The target is a cyclin-like domain-containing protein from Rhabditidae.

Target sequence: MLFPSGWIFPQDSIKSTPSIKQGCTYEADERFRREGIKMIMSIGQTLRLKVNPTLATAAVYFHRFYMSHSFQNTPRELAALGCLFLAGKVEETPKKVRDLLRVAQTQFPSLYTETKPEDIMGIERVLLRTLKFDLQVDHPYKYLLEYIQKHNLSAEISKRYMQAAYAFVNDSYATTLCLLWEPQVLAVAFIDLSFHMNTKTYTPKPDWWDEHILNLTSTIVEDICHVVLDFYSVSKSEKFDFGS

The starting binder is a 93-residue minibinder.

Starting binder sequence: SKIEEKVEKVAKKAFKQAKTGLEVLRAIVAILAIVDSGDDDDELDNFTLEDALDDEEFDDFDDEDFDEFDDEELEELVRFVLRLVRRKLARRR

The two are predicted to dock like this:
Amino acid sequence: MLFPSGWIFPQDSIKSTPSIKQGCTYEADERFRREGIKMIMSIGQTLRLKVNPTLATAAVYFHRFYMSHSFQNTPRELAALGCLFLAGKVEETPKKVRDLLRVAQTQFPSLYTETKPEDIMGIERVLLRTLKFDLQVDHPYKYLLEYIQKHNLSAEISKRYMQAAYAFVNDSYATTLCLLWEPQVLAVAFIDLSFHMNTKTYTPKPDWWDEHILNLTSTIVEDICHVVLDFYSVSKSEKFDFGS
Amino acid sequence: SKIEEKVEKVAKKAFKQAKTGLEVLRAIVAILAIVDSGDDDDELDNFTLEDALDDEEFDDFDDEDFDEFDDEELEELVRFVLRLVRRKLARRR
């Protein structure tokens, strides 16, 4: 079973998170996660932090945290800052608590008006305990390069597929995919989606990933693609209500 | 099914007009959104690629024009979309 040895959860666990058990609908849980990730990305990018690896690591911490805690008990805006603060230190791109808070208050004033530096340091302690000090996070980015190179495409064509797959990885952190699948599997799925976007340039063999990952089915790859494609549909129509 | 036939027709038309990978992606996302809404019969009848291109969500994608798809490439892309649609319809049951 994956739970004791890692941070990959069974598929059904995201339908029974602590927030959902306390009355949150599945759709609201997903929305709150997207909102928290948006805060991480917006605040972090204003402070010139890169998605790979710092904001991606913060996003993973955020998702893992809410498999043990509820949005009802710990506001998403507080956890977002805590995750960002911790990820900055872990990825050796630290930002001062006051700088994080200043940017957060400027960009999301209705959410952070009463937040104090002590709250951020306090949530960091809870986060460390929740994550059991298991702070190193592996991400799909390095596997994108490794797997795309095996197709022996020109540098120009490889760059296009790499850029598209890289964007899918970045966007996927708004979903719960990082809780459900190893980074190698996600890398395959996003490369495959990139191939479908530009089949004119290159059409790989069916199940091209068999040389990288044993027993990966096209059903799994398509399920992962579906999650990211659904995210684009939902986020297109979604208005964040940070004032309520 | 009737929905799948409409998706095939709409997707094929959209992908023939698409000039970039981003336009392909936007068309896929828009088609799936229509199917997911449950109002797909009417919205698919009225779908155009231009409707999908009004979204600025995809600022991070680098986008370069490509040549038109040949028939084989087009059918492969349409089959991919139909597989996604079939899974979405199966989940509604």
């Amino acid at each position: 079973m994956l739970f004791p040895s890692g941070w990959i959860f069974p598929q059904d666990s995201i339908k029974s998170t602590p927030s959902i058990k306390q009355g949150c609908t599945y759709e609201a849980d997903e929305r709150f996660r997207r909102e928290g990730i948006k805060m991480i990305m917006s605040i972090g990018q204003t402070l010139r932090l890169k998605v790979n690896p710092t904001l991606a690591t913060a996003a993973v911490y955020f998702h893992r945290f809410y498999m043990s805690h509820s949005f009802q008990n710990t506001p998403r805006e507080l956890a977002a800052l805590g995750c960002l603060f911790l990820a900055g230190k872990v990825e050796e791109t630290p930002k001062k608590v006051r700088d994080l808070l200043r940017v957060a208050q400027t960009q999301f004033p209705s959410l952070y008006t009463e937040t104090k530096p002590e709250d951020i340091m306090g949530i960091e302690r809870v986060l460390l305990r929740t994550l059991k000090f298991d702070l190193q996070v592996d991400h799909p980015y390095k596997y994108l390069l490794e797997y795309i190179q095996k197709h022996n495409l020109s540098a120009e064509i490889s760059k296009r597929y790499m850029q598209a797959a890289y964007a899918f990885v970045n966007d996927s952190y708004a979903t719960t995919l990082c809780l459900l699948w190893e980074p190698q599997v996600l890398a395959v799925a996003f490369i495959d989606l990139s191939f479908h976007m530009n089949t004119k340039t290159y059409t790989p063999k069916p199940d091209w990933w068999d040389e990288h990952i044993l027993n990966l089915t096209s059903t799994i790859v398509e399920d992962i693609c579906h999650v990211v494609l659904d995210f684009y549909s939902v986020s297109k129509s979604e208005k964040f209500d940070f004032g309520s | 099914s009737k929905i799948e036939e409409k998706v095939e027709k709409v997707a094929k038309k959209a992908f023939k007009q698409a000039k970039t990978g981003l336009e392909v992606l936007r068309a896929i996302v828009a088609i799936l959104a229509i199917v997911d809404s449950g109002d797909d019969d009417d919205e698919l009848d009225n779908f155009t690629l231009e409707d999908a291109l009004d979204d600025e969500e995809f600022d991070d994608f680098d986008d370069e024009d490509f040549d038109e798809f040949d028939d084989e490439e087009l059918e492969e892309l349409v089959r991919f979309v139909l597989r996604l649609v079939r899974r979405k319809l199966a989940r509604r049951r």

The structures and the effects on binding described here all come from computer prediction; they are plausible guesses, and nothing was measured.

## Trial 1: positions 83 and 84

The first trial changed arginine 83 to proline and leucine 84 to tyrosine. The double variant looks like a worse binder than the parent sequence, by prediction. In the parent, both residues sat on the binder's last helix. Arg83 formed a salt bridge with the target's Glu222, while Leu84 packed against the target's His226 and also bonded to it through its own backbone. With both changes in place, the model could no longer settle on how the binder sits, so there are no new contacts to read. Proline carries no charge to pair with Glu222 and tends to disrupt helices, which may explain part of the loss, but the tyrosine could share the blame.

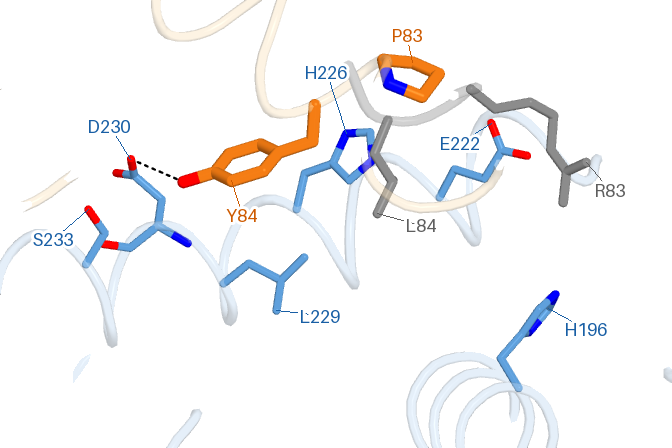
Close-up of leucine 84 to tyrosine and arginine 83 to proline, with the old side chains in gray, the new ones in orange and the target's His196, Glu222, His226, Leu229, Asp230 and Ser233 in blue. Here and below, any dashes link polar atoms that lie close in one sampled model; some don't hold up in repeat predictions, and the text doesn't count them.

## Trial 2: positions 57 and 84

Next came glutamate 57 to methionine and leucine 84 to valine. Together they are predicted to leave the binder much weaker. In the parent sequence, Glu57, in a loop, hydrogen-bonded to the target's Ser235, and Leu84 had the same His226 contacts as before. The variant's placement on the target was too uncertain to interpret. Methionine cannot replace glutamate's polar bond, and valine is smaller than leucine, so either change may have contributed.

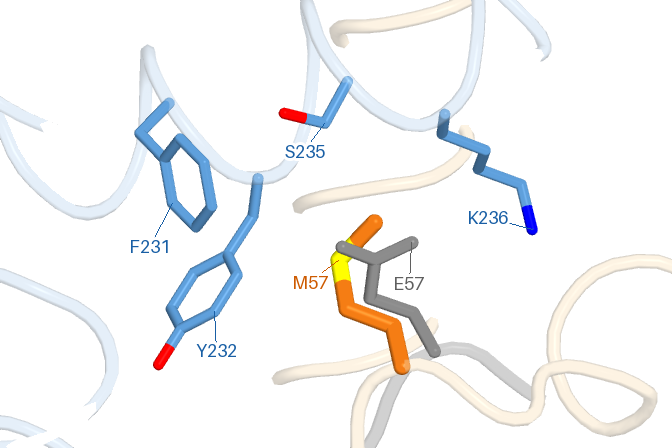
Close-up of glutamate 57 to methionine, with the target's Phe231, Tyr232, Ser235 and Lys236.

## Trial 3: positions 25 and 61

This trial changed leucine 25 to isoleucine and phenylalanine 61 to isoleucine. Predicted affinity for the target, with the parent sequence as reference, decreases. Leu25, on the binder's second helix, packed on the target's Phe168 and Met197. Phe61, in a loop, lay against those two residues plus Ala164 and Ala167. No reliable arrangement emerged for the variant. Both replacements are still greasy, so lost hydrophobicity is not the obvious culprit; the loss of an aromatic ring at 61 may matter more, though the pair was never separated.

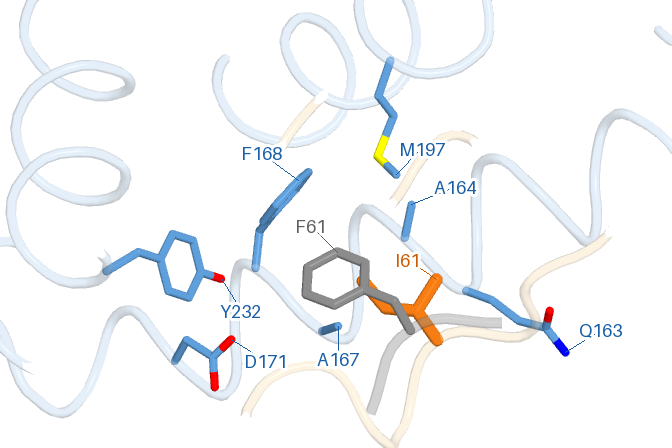
Close-up of phenylalanine 61 to isoleucine, with the target's Gln163, Ala164, Ala167, Phe168, Asp171, Met197 and Tyr232.

## Trial 4: position 73

Here a single change was made: glutamate 73 to aspartate. As a result, predicted affinity toward the target is lost. Glu73, on the last helix, packed on the target's Lys200 and formed a salt bridge with it. Aspartate has the same negative charge on a shorter side chain, so reach is the likely issue. The model gave no trustworthy position for the variant, however, so that remains an inference.

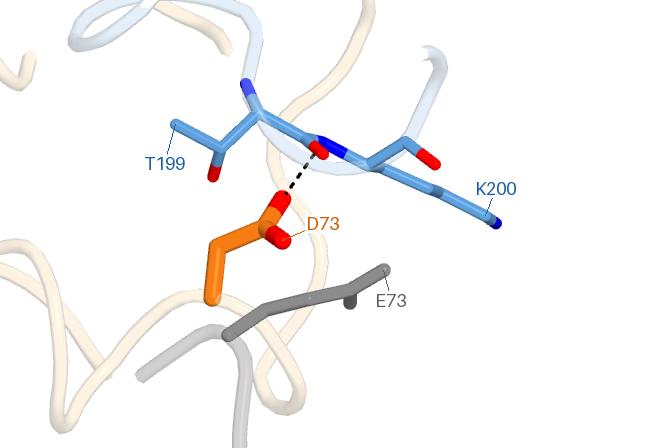
Close-up of glutamate 73 to aspartate, with the target's Thr199 and Lys200.

## Trial 5: positions 64 and 68

Two loop glutamates were shortened in the same way: glutamate 64 to aspartate and glutamate 68 to aspartate. In this binder, the pair is predicted not to alter binding. Glu64 had a salt bridge with the target's Arg160, despite sitting near the like-charged Glu156, and Asp64 kept both features. At 68, the parent's backbone hydrogen bond to Lys200 disappeared, leaving only a marginal contact. Keeping both negative charges near basic target residues may be why little changed. The parent sequence stayed in place.

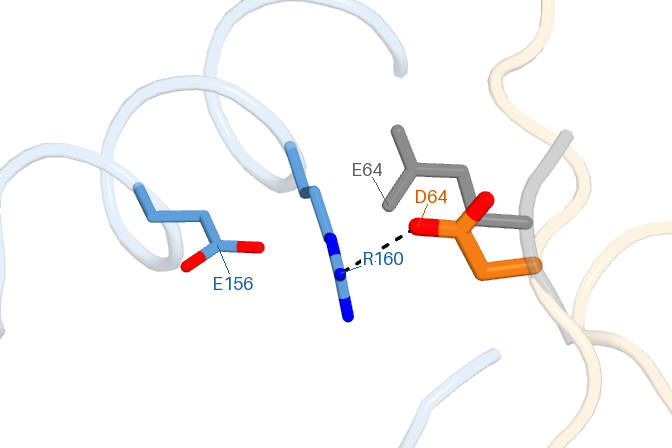
Close-up of glutamate 64 to aspartate, with the target's Glu156 and Arg160.

## Trial 6: positions 25 and 67

The changes were leucine 25 to asparagine and aspartate 67 to tyrosine. They appear, in the model, to impair binding to the target severely. Leu25 was again the residue resting on Phe168 and Met197, whereas Asp67 had only a slight contact with Lys200. The variant's pose was lost. A polar asparagine is a poor match for a greasy patch, which is a reasonable explanation, although the tyrosine cannot be cleared.

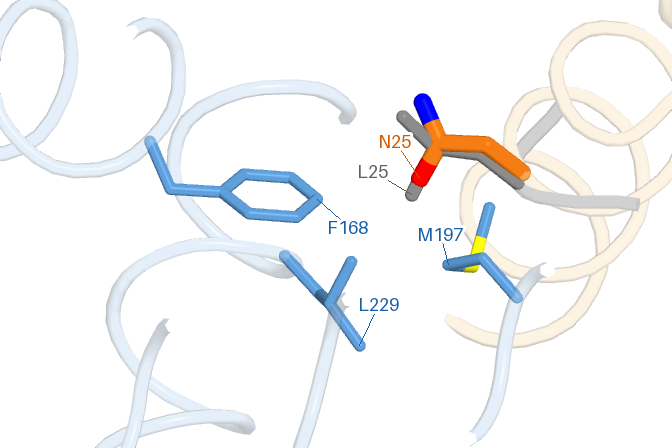
Close-up of leucine 25 to asparagine, with the target's Phe168, Met197 and Leu229.

## Trial 7: positions 22 and 91

Leucine 22 became methionine and arginine 91 became asparagine. The variant looks like neither a better nor a worse binder than the parent sequence, as far as the prediction can tell. Leu22 had only grazed the target's Met197, and so did Met22. Arg91 had lightly touched His226 and Asp230, and Asn91 had no lasting contact. Glu57 also lost its bond to Ser235. The two altered side chains had little contact to lose, which fits the flat result. Neither change was carried forward.

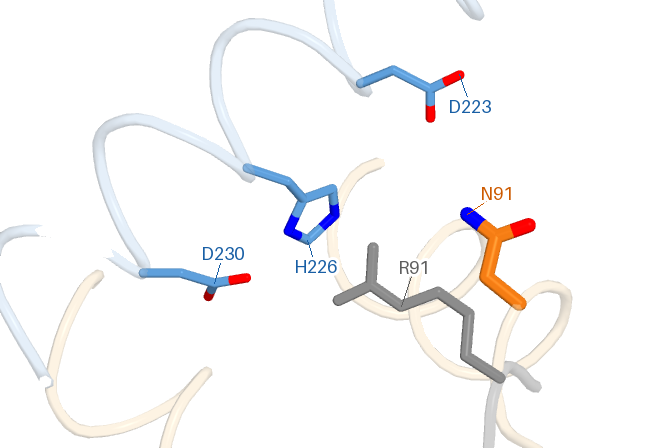
Close-up of arginine 91 to asparagine, with the target's Asp223, His226 and Asp230.

## Trial 8: positions 58 and 80

This trial changed phenylalanine 58 to leucine and phenylalanine 80 to tyrosine. The two are predicted to leave the binder stronger, and both were carried forward into a new parent sequence. Leu58 still packed on the target's Tyr232, and Tyr80 still packed on Leu193 and His196. Elsewhere, Leu32 gained contact with His226, Leu84 with Glu222 and Arg87 with Thr219, while Glu57 lost its bond to Ser235. Tyrosine keeps the aromatic ring and adds a polar group, which may suit a site that is part greasy, part polar. The gain belongs to the pair, not to either change alone.

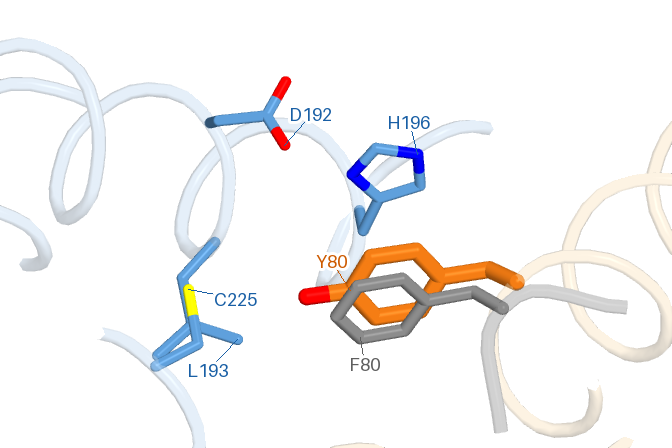
Close-up of phenylalanine 80 to tyrosine, with the target's Asp192, Leu193, His196 and Cys225.

## Trial 9: position 68

Glutamate 68 to leucine was tried alone on the new parent. Predicted affinity, compared with that parent, decreases. The backbone hydrogen bond from residue 68 to Lys200 was present both before and after, so it cannot explain the drop. What vanished was the negative charge close to a lysine, and that is the likelier reason.

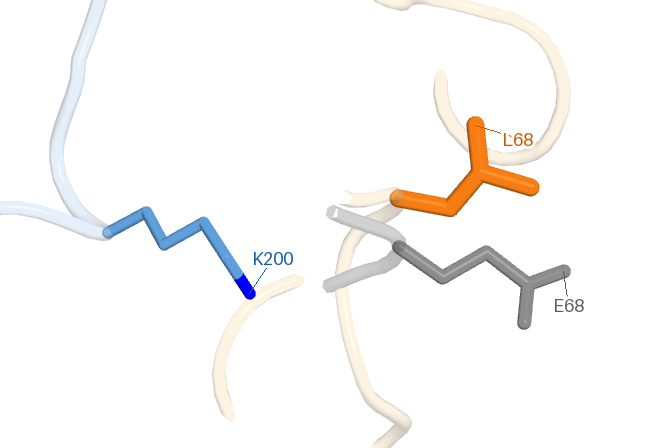
Close-up of glutamate 68 to leucine, with the target's Lys200.

## Trial 10: positions 21 and 77

Glycine 21 was changed to arginine and leucine 77 to phenylalanine. As a result, a great deal of predicted affinity is lost. Both parent residues made only faint contacts, Gly21 with Met197 and Leu77 with His196. The binder's placement became unreliable. Both new side chains are much bulkier, so crowding is possible, but the contacts do not show which one did the damage.

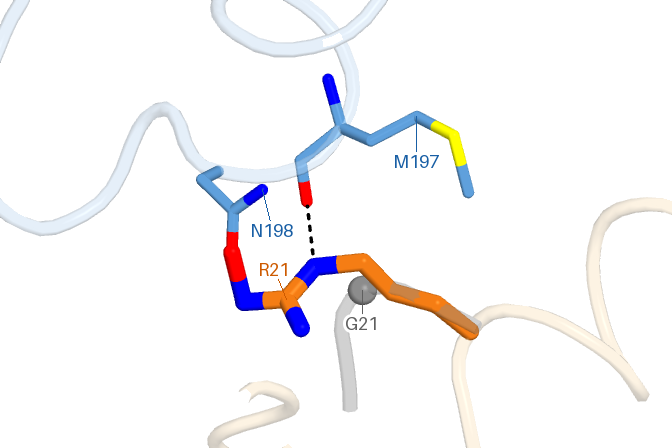
Close-up of glycine 21 to arginine, with the target's Met197 and Asn198.

## Trial 11: positions 29 and 68

The changes were valine 29 to isoleucine and glutamate 68 to phenylalanine. In this binder, they are predicted to reduce binding. Ile29 kept Val29's packing on Tyr232 and Ser233 and added Leu229, but Ile28 gave up its own contact with Leu229. Phe68 retained the backbone bond to Lys200. As with leucine at this position, the negative charge was gone, a plausible reason for the drop.

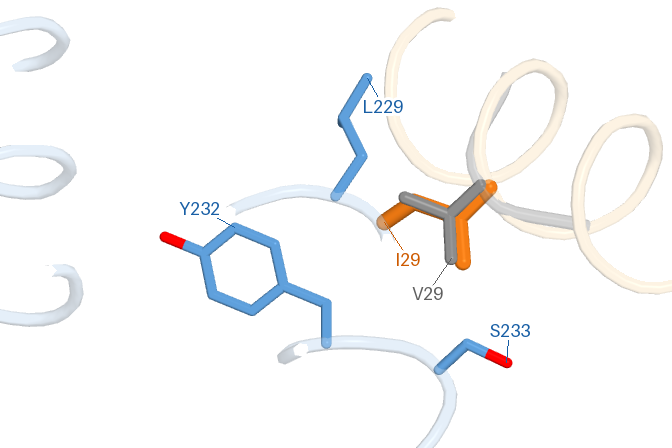
Close-up of valine 29 to isoleucine, with the target's Leu229, Tyr232 and Ser233.

## Trial 12: positions 20 and 21

Threonine 20 became serine and glycine 21 became proline. The pair appears to improve predicted binding to the target, and both changes joined the parent sequence. Residue 20 had no steady contact in either version. At 21, near the start of the second helix, glycine's faint touch on Met197 became real packing on Met197 and Asn198, though Phe61 lost its contact with Met197. Proline offers more nonpolar surface than glycine, which may account for the gain.

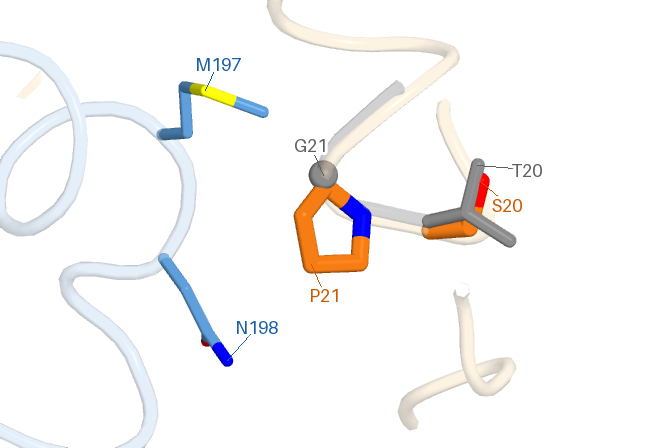
Close-up of glycine 21 to proline and threonine 20 to serine, with the target's Met197 and Asn198.

## Trial 13: position 73

Glutamate 73 to aspartate was tested again, now on the improved parent. The variant looks like a far worse binder than that parent in the prediction. Asp73 hydrogen-bonded to Thr199 and packed on Thr199 and Lys200, but the salt bridge with Lys200 was gone. So was the one between Glu64 and Arg160, along with packing by Val24 and Ile28. Losing charge pairing probably outweighed the new bond.

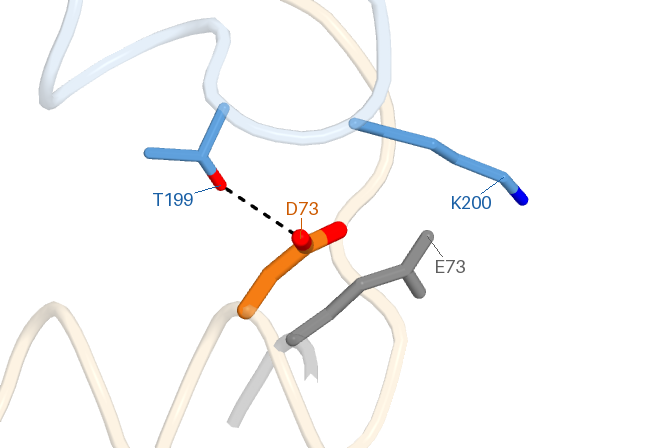
Close-up of glutamate 73 to aspartate, with the target's Thr199 and Lys200.

## Trial 14: positions 65 and 76

This trial changed aspartate 65 to glutamate and glutamate 76 to arginine. Together they are predicted to leave the binder stronger, and both were kept in the parent sequence. Residue 65 touched nothing steadily before or after. Glu76 had packed on the target's Thr203; Arg76 did too, and added hydrogen bonds to Thr199 and Thr203. Arginine's long, polar side chain suits a pair of threonines, a likely source of the gain.

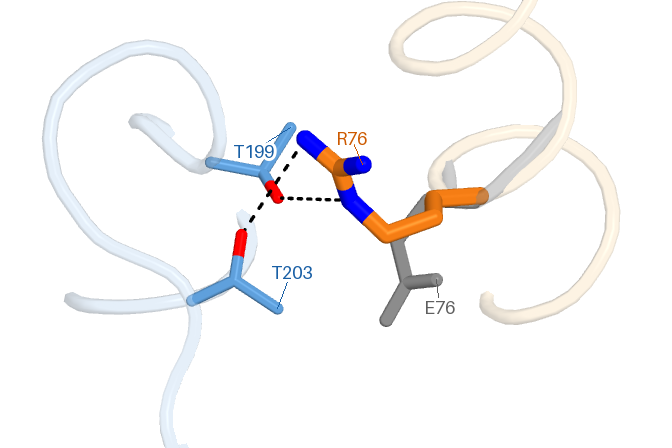
Close-up of glutamate 76 to arginine, with the target's Thr199 and Thr203.

## Trial 15: position 55

Aspartate 55 to asparagine was a lone change. Predicted affinity, with the parent as reference, increases, and asparagine was carried forward. Removing a negative charge beside the target's Lys236 might sound costly. Yet Asn55 still packed on that lysine, neighboring Asp54 formed a salt bridge with it, and Glu57 packed on it as well. Those neighbors may more than make up for the lost charge.

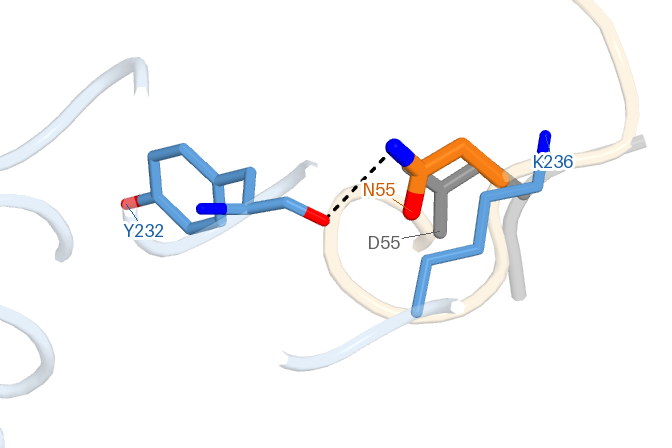
Close-up of aspartate 55 to asparagine, with the target's Tyr232 and Lys236.

## Trial 16: positions 69 and 73

Phenylalanine 69 was changed to leucine and glutamate 73 to aspartate. As a result, predicted affinity toward the target is lost, and the parent sequence stood. Leu69 still packed on Lys200, and this time Asp73 kept its salt bridge with Lys200 and added packing on Thr199. Losses lay elsewhere: Asp67's backbone bond to Lys200 and Arg87's packing on Glu222. The contacts do not settle which change was responsible.

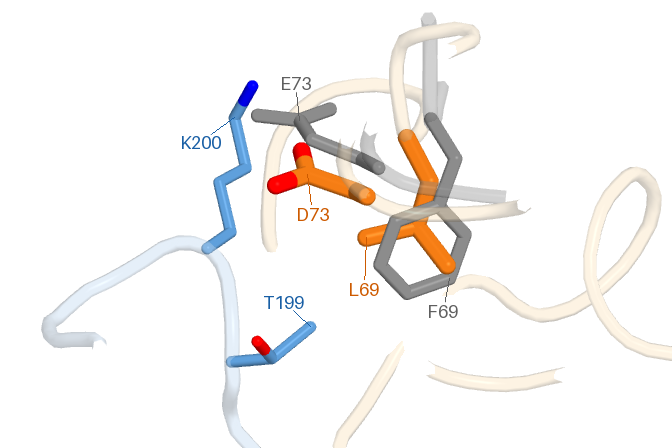
Close-up of glutamate 73 to aspartate and phenylalanine 69 to leucine, with the target's Thr199 and Lys200.

## The best design

The best design overall is the parent sequence left by trial 15. It carries serine 20, proline 21, asparagine 55, leucine 58, glutamate 65, arginine 76 and tyrosine 80, and it is predicted to bind far better than the starting binder.

Best binder sequence: SKIEEKVEKVAKKAFKQAKSPLEVLRAIVAILAIVDSGDDDDELDNFTLEDALDNEELDDFDDEEFDEFDDEELERLVRYVLRLVRRKLARRR

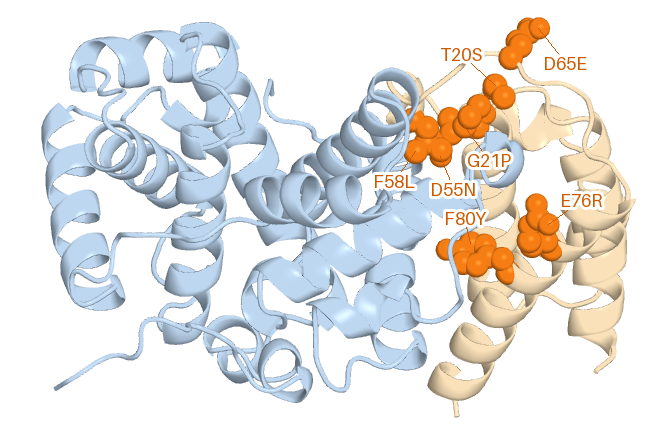
The whole final complex, with the target in pale blue, the binder in pale orange and the side chains that differ from the start shown as orange spheres.

## What this target wants from a binder

The predictions favor a greasy core flanked by well-placed charges. Binder positions 25 and 61 face the target's Phe168 and Met197, and leucine and phenylalanine are the safest choices there; every replacement tried came out worse, though always in company. Leucine 84 comes with the same caution. Position 58 accepts leucine against Tyr232, position 80 accepts tyrosine beside Leu193 and His196, and proline at 21 adds packing on Met197 and Asn198, each as part of a favorable pair.

Around Lys200, negative charge is favored. Position 73 wants glutamate specifically, since aspartate alone was predicted to be worse twice. Position 68 wants an acid: leucine alone did worse, phenylalanine did worse alongside another change, and aspartate was tolerated in a pair. Arginine at 76 appears to suit Thr199 and Thr203, and asparagine at 55 suits the area near Lys236 while acidic neighbors remain. On the last helix, arginines 83 and 87 face the acidic Glu222 and Asp223, so positive charge makes sense there, although only 83 was tested, and only in a pair.

The things to avoid are polar side chains in the greasy core, uncharged ones at 68, a shortened acid at 73, and the pairing of arginine at 21 with phenylalanine at 77.